# Tuning an antibody Fv against a bacterial DUF192 protein

The target is a bacterial DUF192 domain-containing protein: MLPTVKLGDQEVKLEVASSSEEIEHGLMYRTSMPETQGMVFLFHPHRPVAFWMYHTLISLDMLFVRDGKIVKICKQVPPCKSEDTSKCPTYPAESTIDVSEVIEVNGGYCDRHGVKEGDSVQFDFPSK

The starting Fv, numbered sequentially along each chain (H: heavy, L: light, target residues unprefixed): VH: EVQLQESGAELVRPGTSVKMSCKAAGYSFRDLIFGWVKQRPGHGLEWIGDIDPFLDTINYNEKFKGKATLTADTSSSTAYMQLSSLTSEDSALYYCARILPGRQSIRMYWGQGTLVTVSA VL: DIVMTQSPASLSASVGETVTITCRASENINNLLTWYQQKQGKSPQLLVYNANFLEEGVPSRFSGSGSGTQFSLKINSLQPEDFGSYYCQHFKKRPYTFGTGTKLEIK

A model of the two together, with the target as the first chain:
């Protein structure tokens, strides 16, 4: 049973990436994703992250979360198909931002549903 | 976890060709980039090239263009390298390696190697 | 091609010592630097990726640092099983070249 989070006016079901392997796989290779579906990446303990879009086919909004608040949103992040991986931008650009979670949803979700930096988030994780 | 199974040792004559294989088990074959590396005593590790089934790209180190040919067969989850016009300089241990792209990283893991001996 | 230079080429140390191996790139490779250990008769094994991420199962006495053109692998409290050769490799752009290697011998 997938956890959920209310993001703007919708409840979003989240695939969970918590192991190193799951985090590194993420949403790579997906060709589509339902509007009310996404992925949560867990960083416990919290740490800086730098995600790229190498081998990711769909545009994403990336929501960087610390202490139950969205501290940064990268909107409509495009796929990177460069053969030179050093040309793939990383997100967030601020390499010192410390996060406890990252949420990824379809590109443009935040604008369509009114999600803004500073918004509170509360995850509804199923108990064990 | 992905395990790589490389084909066995080869004893071949100069001027011939050899084709070695690298079969992947575990993750989806299309999620992997397959690299090939040459190792000889005194010459360290040399990057030969790689094949990316996801992007449909093949990249050769210029040093190995014309010597090495990389292919992949998604249906059998197998990557191949053919070496042509063999000379004694081609005697080496050849590794298949899988490169795993990630959201923050690139990791590479090595097979056991295929020993090629070119002997008159 | 990006030239990767390791220092020292060989190193002898005692069990319990701390050693540092360096890798220099001929141009900026960001944090796309990998460290491998190769024991005699074995294939290389991943130790550190992206400069400072430790591969799962690698002892915490190993750590990587650096960015740009200068990188280090540090081994605290050296153990007998750490004997072998160490290589760096970059993943900035093709070809993905390797460092010249460092042979670590236990006194």
């Amino acid at each position: 049973m997938l956890p959920t989070v209310k993001l703007g006016d919708q409840e979003v079901k989240l695939e969970v990436a918590s192991s190193s392997e799951e985090i590194e796989h993420g949403l790579m290779y997906r060709t589509s994703m339902p509007e009310t579906q996404g992925m949560v990446f867990l960083f416990h303990p919290h740490r800086p992250v730098a995600f790229w879009m190498y081998h990711t086919l769909i545009s994403l909004d990336m929501l960087f979360v610390r202490d139950g608040k969205i501290v940064k949103i990268c909107k409509q992040v495009p796929p990177c198909k460069s053969e030179d991986t050093s040309k793939c931008p990383t997100y967030p650009a601020e390499s010192t931002i410390d996060v406890s979670e990252v949420i990824e949803v379809n590109g443009g979700y935040c604008d369509r549903h009114g999600v803004k930096e500073g918004d509170s988030v509360q995850f509804d994780f199923p108990s064990k | 976890e992905v395990q790589l199974q490389e084909s066995g040792a080869e004893l071949v004559r100069p001027g011939t060709s050899v084709k070695m294989s690298c079969k992947a088990a575990g993750y989806s074959f299309r999620d992997l980039i397959f690299g090939w590396v040459k190792q000889r005593p005194g010459h360290g590790l040399e990057w030969i090239g790689d094949i990316d089934p996801f992007l449909d790209t093949i990249n050769y180190n210029e040093k190995f263009k014309g010597k090495a040919t990389l292919t992949a067969d998604t249906s059998s989850s197998t990557a191949y390298m053919q070496l042509s016009s063999l000379t004694s300089e081609d005697s080496a241990l050849y590794y298949c390696a899988r490169i795993l792209p990630g959201r923050q990283s690139i990791r590479m893991y090595w097979g056991q190697g295929t020993l090629v001996t070119v002997s008159a | 091609d990006i030239v990767m230079t390791q220092s020292p080429a060989s190193l002898s140390a005692s069990v319990g010592e701390t050693v540092t191996i360096t890798c220099r790139a001929s141009e900026n490779i960001n944090n796309l630097l990998t460290w491998y250990q190769q024991k005699q008769g074995k294939s290389p094994q991943l130790l550190v990726y992206n400069a400072n991420f430790l591969e799962e199962g690698v002892p915490s006495r190993f750590s990587g640092s650096g960015s740009g053109t200068q990188f280090s692998l540090k081994i605290n409290s050296l153990q007998p099983e750490d004997f072998g050769s160490y290589y760096c490799q970059h993943f900035k752009k093709r070809p993905y070249t390797f460092g010249t290697g460092t042979k670590l011998e236990i006194k």

All structures and binding outcomes here are computational predictions, and none has been measured.

## Step 1: H:Y27N and H:F54I

What happens when aromatic residues in CDR-H1 and CDR-H2 become smaller?

Prediction: The pair scores far below the parent sequence, meaning the best design so far, and is dropped.

H:Y27 hydrogen-bonds to E21, while asparagine makes no lasting contact. H:F54 rests against Y29, H55 and L57, but isoleucine keeps only Y29. The backbone hydrogen bond from H:D31 to Y29 also disappears. Shorter reach at either position could explain the decline.

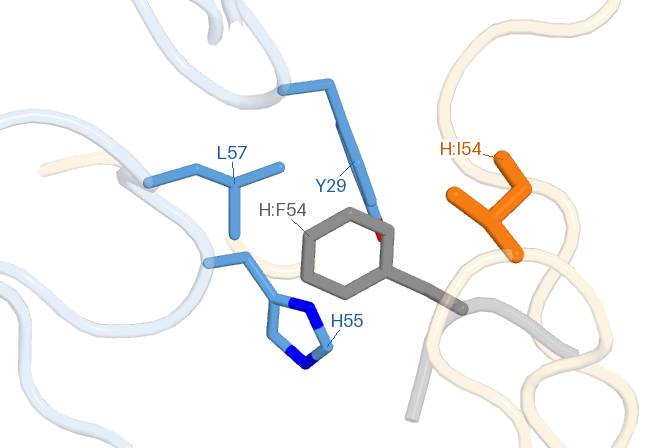
H:F54I near Y29, H55 and L57, with the old side chain gray, the new one orange and target residues blue. The close-ups each come from a single predicted structure, whose polar contacts are dashed; some don't hold up in repeat predictions, and the text doesn't count them.

## Step 2: H:L55T and H:R107I

How does a more polar CDR-H2 combine with a more hydrophobic CDR-H3?

Prediction: This variant scores far below the parent sequence, which stays.

H:L55 and its replacement only graze the target. H:I107 settles against S20 and E24, which the arginine merely brushes, and other residues gain contacts with E21 and M28. However, H:I33, H:D52 and H:F54 all lose contacts with the target's H55, which may outweigh those gains.

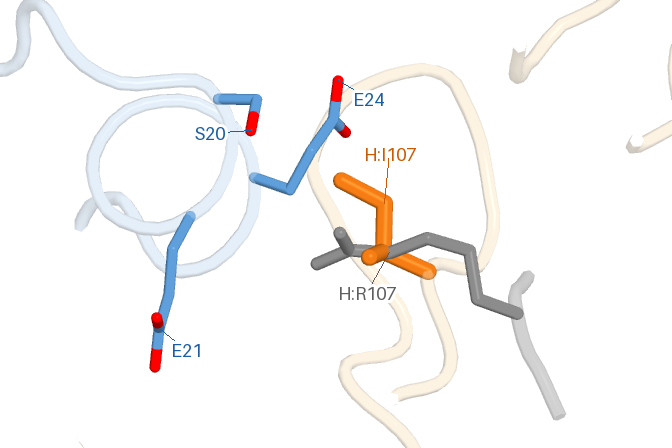
H:R107I beside S20, E21 and E24.

## Step 3: H:L55V and L:L32K

Do two leucines at the interface's edge matter?

Prediction: The design scores about level with the parent sequence, and neither swap is kept.

H:L55 skims Y54, H55 and K81, and L:L32 in CDR-L1 skims W52. Neither replacement holds a contact, and H:Q104 loses its packing against E24. The leucines apparently contribute little at this stage.

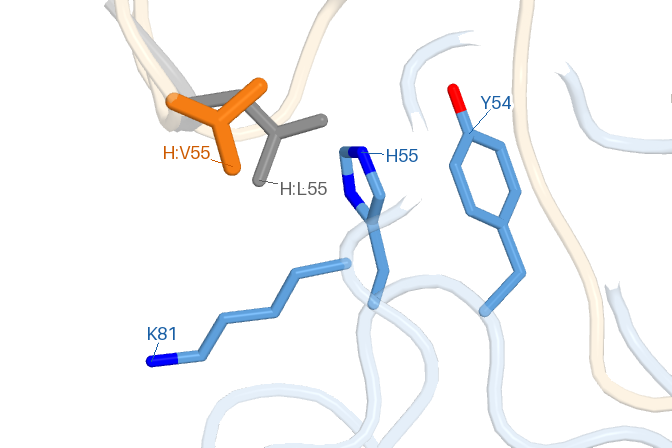
H:L55V with target residues Y54, H55 and K81.

## Step 4: H:R103M and H:Q104V

Does the middle of CDR-H3 suit hydrophobic side chains?

Prediction: Together these score far below the parent sequence and are discarded.

H:R103 forms a salt bridge with E104, lies against E24, M28 and F51, and hydrogen-bonds to E24 and W52. H:Q104 adds hydrogen bonds to E24. The variant cannot be placed reliably on the target, so its contacts are unknown. Methionine cannot form the salt bridge, though either swap could be responsible.

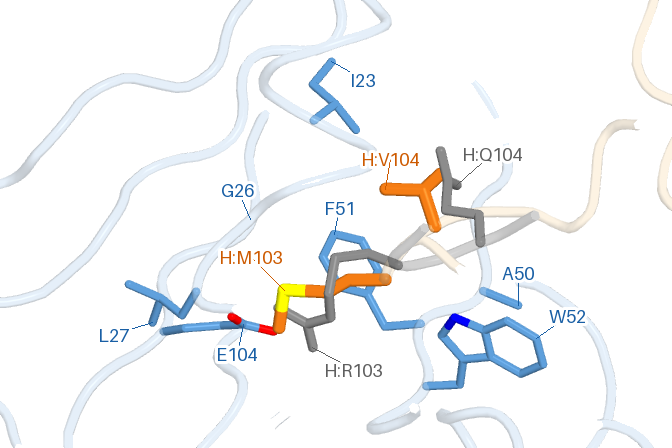
H:R103M and H:Q104V among target residues including F51, W52 and E104.

## Step 5: H:G102V and H:Q104W

What does extra bulk on both sides of H:R103 do?

Prediction: The result scores far below the parent sequence, so both swaps are dropped.

H:G102 hydrogen-bonds to W52 through its backbone, and H:Q104 sits against E24 and F51. No dependable bound arrangement emerges for the variant. Valine may restrict a turn that glycine allows, or tryptophan may not fit.

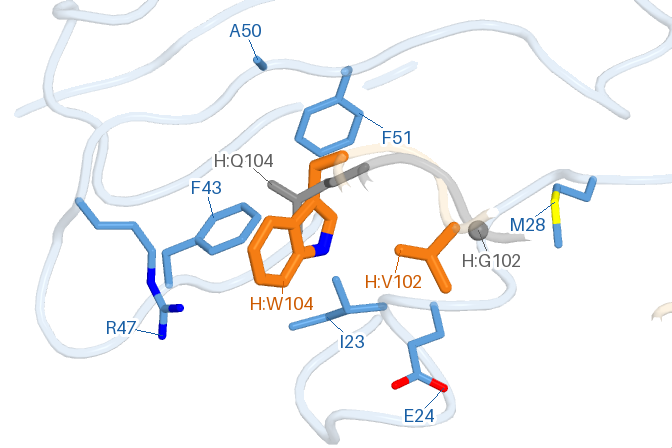
H:G102V and H:Q104W near E24, M28, F43 and F51.

## Step 6: H:D31Y

How does a ring compare with an acid in CDR-H1?

Prediction: Tyrosine scores above the parent sequence and is carried forward.

H:D31 touches Y29 and makes a backbone hydrogen bond to it. H:Y31 gives up that bond but lies against both H25 and Y29, suggesting that these target rings favor a broad aromatic partner.

Elsewhere, H:I106 gains Y54, L:L32 meets T85, and L:N30 hydrogen-bonds to the S86 backbone, while CDR-H2 loses contacts with the target's H55 and E83. Some of the benefit may come from this wider shift.

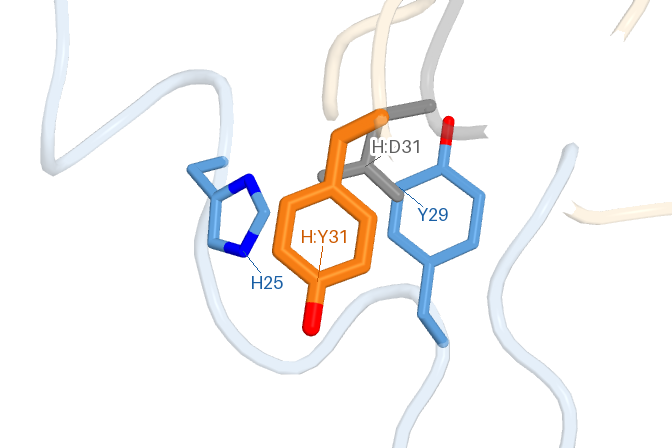
H:D31Y beside the target's H25 and Y29.

## Step 7: H:Y31W

What about a larger ring at the same position?

Prediction: Tryptophan scores about the same as the parent sequence, so tyrosine stays.

Both side chains contact the target's H25 and Y29. One ring appears sufficient to cover this patch.

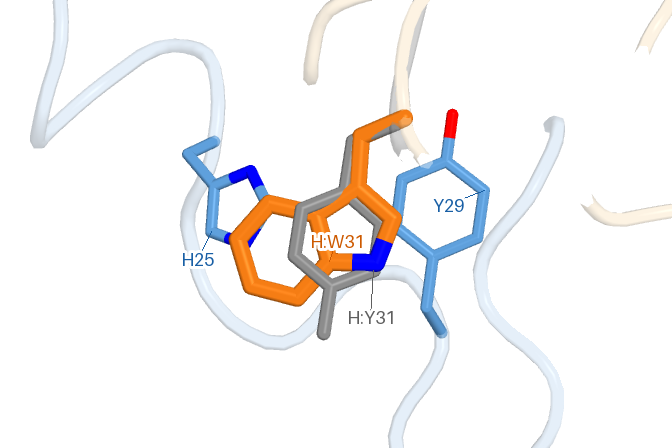
H:Y31W beside the target's H25 and Y29.

## Step 8: H:P101R and L:Y96N

How do an arginine in CDR-H3 and an asparagine in CDR-L3 fare?

Prediction: They score far below the parent sequence and are not kept.

H:P101 nestles against Y54 and H55, whereas arginine retains only Y54. L:Y96's faint contact with Y54 vanishes. New contacts form at E21 and E24, but H:F54 loses L57, H:R103 loses F51 and H:I106 loses Y54. Proline's rigidity may help position the loop for this hydrophobic packing.

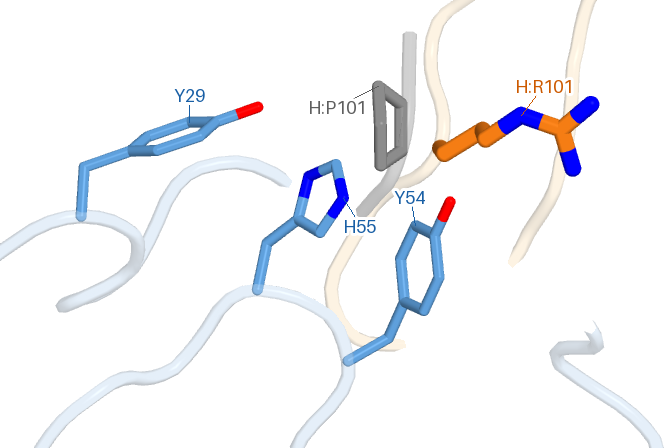
H:P101R with target residues Y29, Y54 and H55.

## Step 9: H:Q104M and L:N30R

What follows when two amides become methionine and arginine?

Prediction: The combination scores above the parent sequence and replaces it.

H:M104 gives up glutamine's side-chain hydrogen bond to E24 but keeps the backbone one. Its packing spreads from F51 to include F43, V49 and A50, a hydrophobic patch that plausibly suits a flexible, nonpolar chain.

In CDR-L1, L:R30 preserves asparagine's contacts with S86 and adds a hydrogen bond to the C88 backbone. Either swap, or both, could supply the gain.

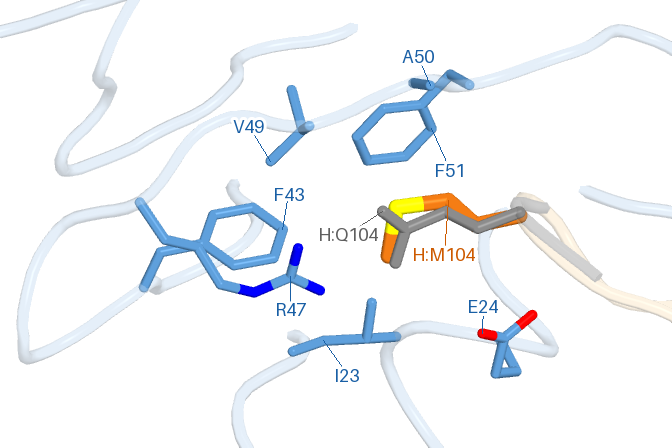
H:Q104M near E24, F43, V49, A50 and F51.

## Step 10: H:S105H and H:I106V

What if one CDR-H3 residue grows while its neighbor shrinks?

Prediction: This design scores far below the parent sequence and is set aside.

Histidine keeps the hydrogen bonding to E24 that serine provides and adds packing there. Valine retains isoleucine's contact with W52 but loses Y54. That loss may matter, though these modest changes do not fully explain so large a drop.

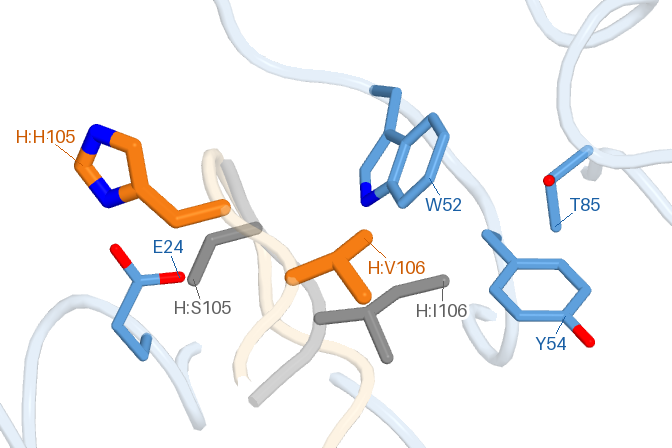
H:S105H and H:I106V with E24, W52, Y54 and T85.

## Step 11: H:Y31D and H:R103S

How does restoring the CDR-H1 aspartate pair with a serine in CDR-H3?

Prediction: The pair scores far below the parent sequence, which is retained.

The swaps remove the ring lying against the target's H25 and Y29 and the arginine that reaches E104. The modelled complex is too uncertain to assign new contacts. Undoing step 6 probably contributes, and serine has neither arginine's length nor its charge.

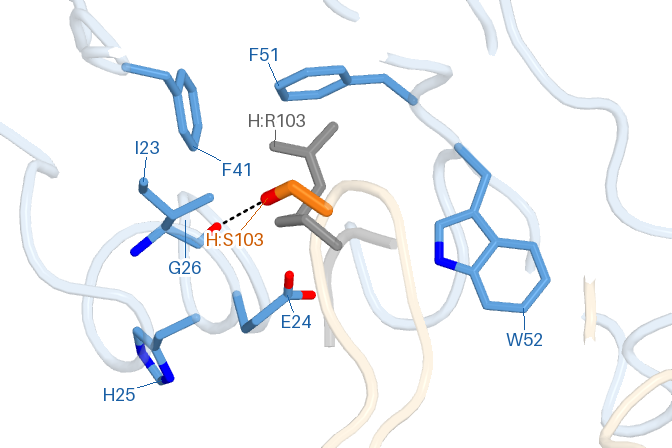
H:R103S near E24, F41, F51 and W52.

## Step 12: H:I106A

What does trimming this CDR-H3 isoleucine to a methyl group do?

Prediction: Alanine scores far below the parent sequence, so isoleucine stays.

H:I106 leans on W52 and Y54, and alanine holds neither. H:Y31 also loses the target's H25, and L:R30 loses S86. New contacts from H:I33 and H:D52 around Y54 and H55 do not compensate. This lone swap suggests that the two target rings need a substantial hydrophobic partner, consistent with step 10.

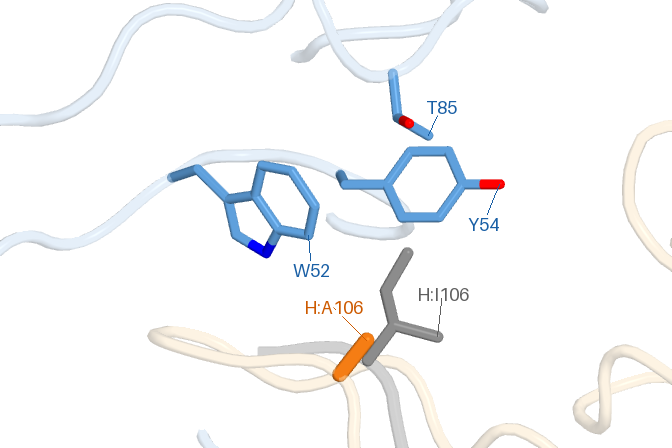
H:I106A beside W52, Y54 and T85.

## Step 13: H:F29S and H:L55F

What happens when CDR-H1 gives up a phenylalanine and CDR-H2 acquires one?

Prediction: The variant scores above the parent sequence, and both swaps carry forward.

By now H:L55 rests against the target's H55. Phenylalanine keeps that contact and extends to Y29 and L57, plausibly because its flat face covers more of these loops. Neither H:F29 nor H:S29 contacts the target consistently. The new ring is the more visible explanation, but an indirect effect of serine cannot be excluded.

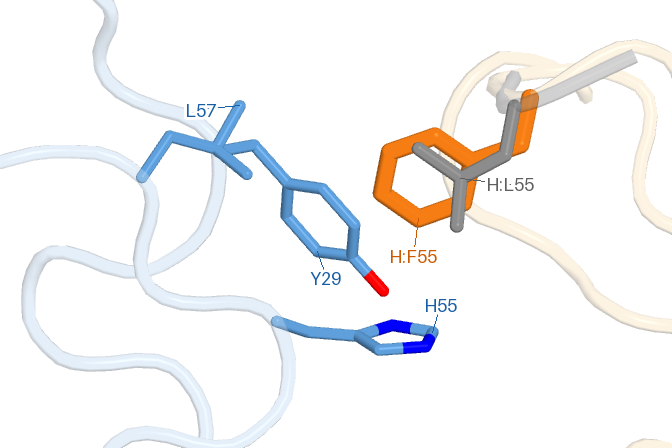
H:L55F with target residues Y29, H55 and L57.

## Step 14: H:R103F and H:I106G

How does CDR-H3 respond to a new ring and a glycine?

Prediction: It scores far below the parent sequence, and neither swap is adopted.

Phenylalanine cannot reproduce arginine's salt bridge to E104, and glycine has no side chain to offer W52 and Y54. Both losses may count, though the variant's position on the target is unresolved.

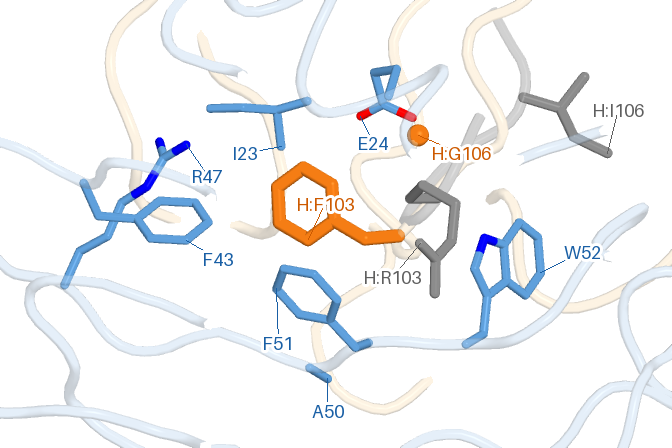
H:R103F and H:I106G near E24, F43, F51 and W52.

## Step 15: H:R103L and H:M104N

What if the polar and nonpolar roles of these neighbors are reversed?

Prediction: The reversal scores far below the parent sequence and is dropped.

Leucine removes the charge facing E104, while asparagine shortens and polarizes the side chain that covers F43, V49, A50 and F51. Both seem chemically mismatched, but there is no trustworthy complex to confirm it.

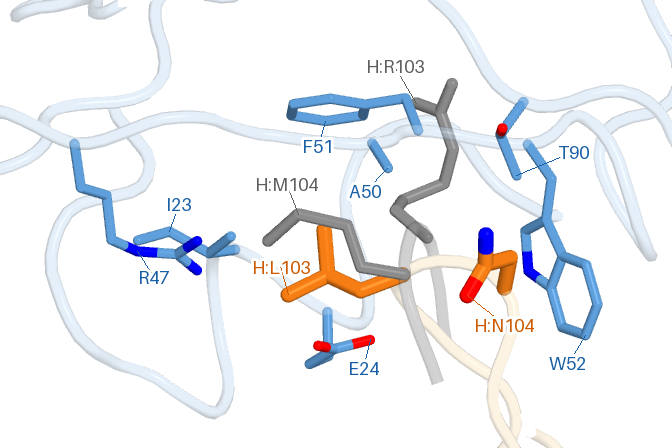
H:R103L and H:M104N, laid onto the earlier design's pose, near E24, A50, F51 and W52.

## Step 16: L:K93R

Does the type of positive side chain matter here in CDR-L3?

Prediction: Arginine scores roughly even with the parent sequence, and lysine remains.

Both only brush E83 and D84. With the same charge and such slight contact, the exchange probably changes little.

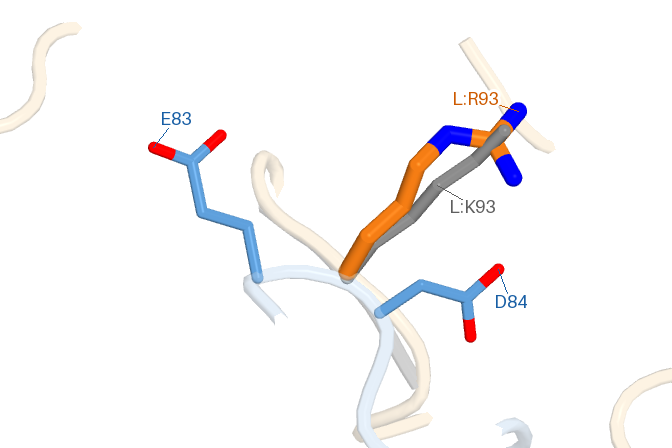
L:K93R beside E83 and D84.

## Step 17: H:G102F and H:R103A

What comes of moving bulk one position earlier in CDR-H3?

Prediction: These swaps score far below the parent sequence, leaving it unchanged.

H:G102 and H:R103 both hydrogen-bond to W52 through their backbones. Phenylalanine may crowd that close approach, and alanine cannot reach E104. The variant has no reliable placement, so the cause remains uncertain.

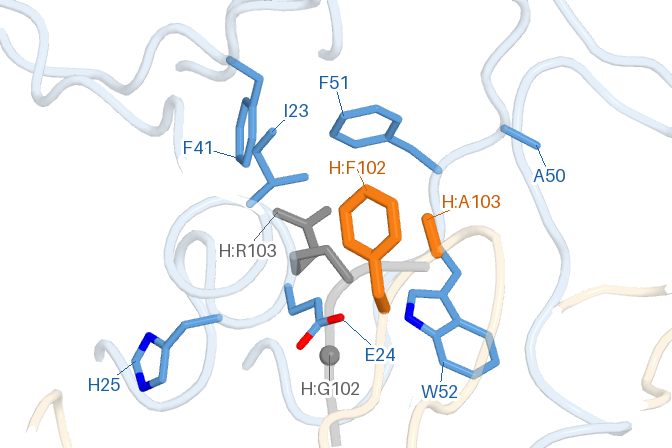
H:G102F and H:R103A near E24, F41, F51 and W52.

## The resulting design

The best design comes from step 13 and scores far above the start, with a confidently predicted interface. It carries H:F29S, H:D31Y, H:L55F, H:Q104M and L:N30R.

Its sequence: VH: EVQLQESGAELVRPGTSVKMSCKAAGYSSRYLIFGWVKQRPGHGLEWIGDIDPFFDTINYNEKFKGKATLTADTSSSTAYMQLSSLTSEDSALYYCARILPGRMSIRMYWGQGTLVTVSA VL: DIVMTQSPASLSASVGETVTITCRASENIRNLLTWYQQKQGKSPQLLVYNANFLEEGVPSRFSGSGSGTQFSLKINSLQPEDFGSYYCQHFKKRPYTFGTGTKLEIK

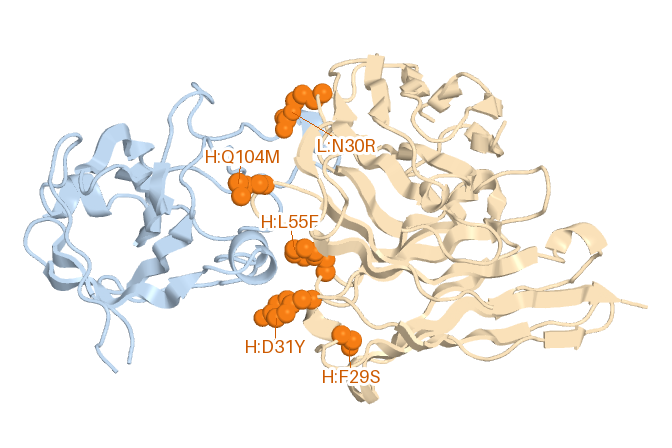
The final complex, with the target pale blue, the binder pale orange and side chains that differ from the start as orange spheres.

## What this target wants from a binder

The predictions favor an interface centered on CDR-H3. H:R103 offers a long, positive side chain to E104 while its backbone bonds to E24 and W52. H:I106 supplies hydrophobic bulk against W52 and Y54, and flexible, nonpolar H:M104 covers the patch around F43 and F51. Around them, rigid H:P101 meets Y54 and H55, tiny H:G102 approaches W52, and polar H:S105 and positive H:R107 engage E24.

On the flanks, they favor aromatics: tyrosine or tryptophan at H:31 for the target's H25 and Y29, and H:F54 and H:F55 for the surface formed by Y29, H55 and L57. The light chain holds the stretch from D84 to C88 through hydrogen bonds from L:R30 and the L:F91 backbone, packing from L:L32, and a salt bridge from L:K92.

The clearest thing to avoid is shrinking H:I106. Every variant that replaces H:R103 or enlarges H:G102 also scores far lower, although each carries a second swap. Extra contacts near E21 and E24 appear to be a poor trade for predicted binding when contacts at the target's Y54 or H55 are lost in return.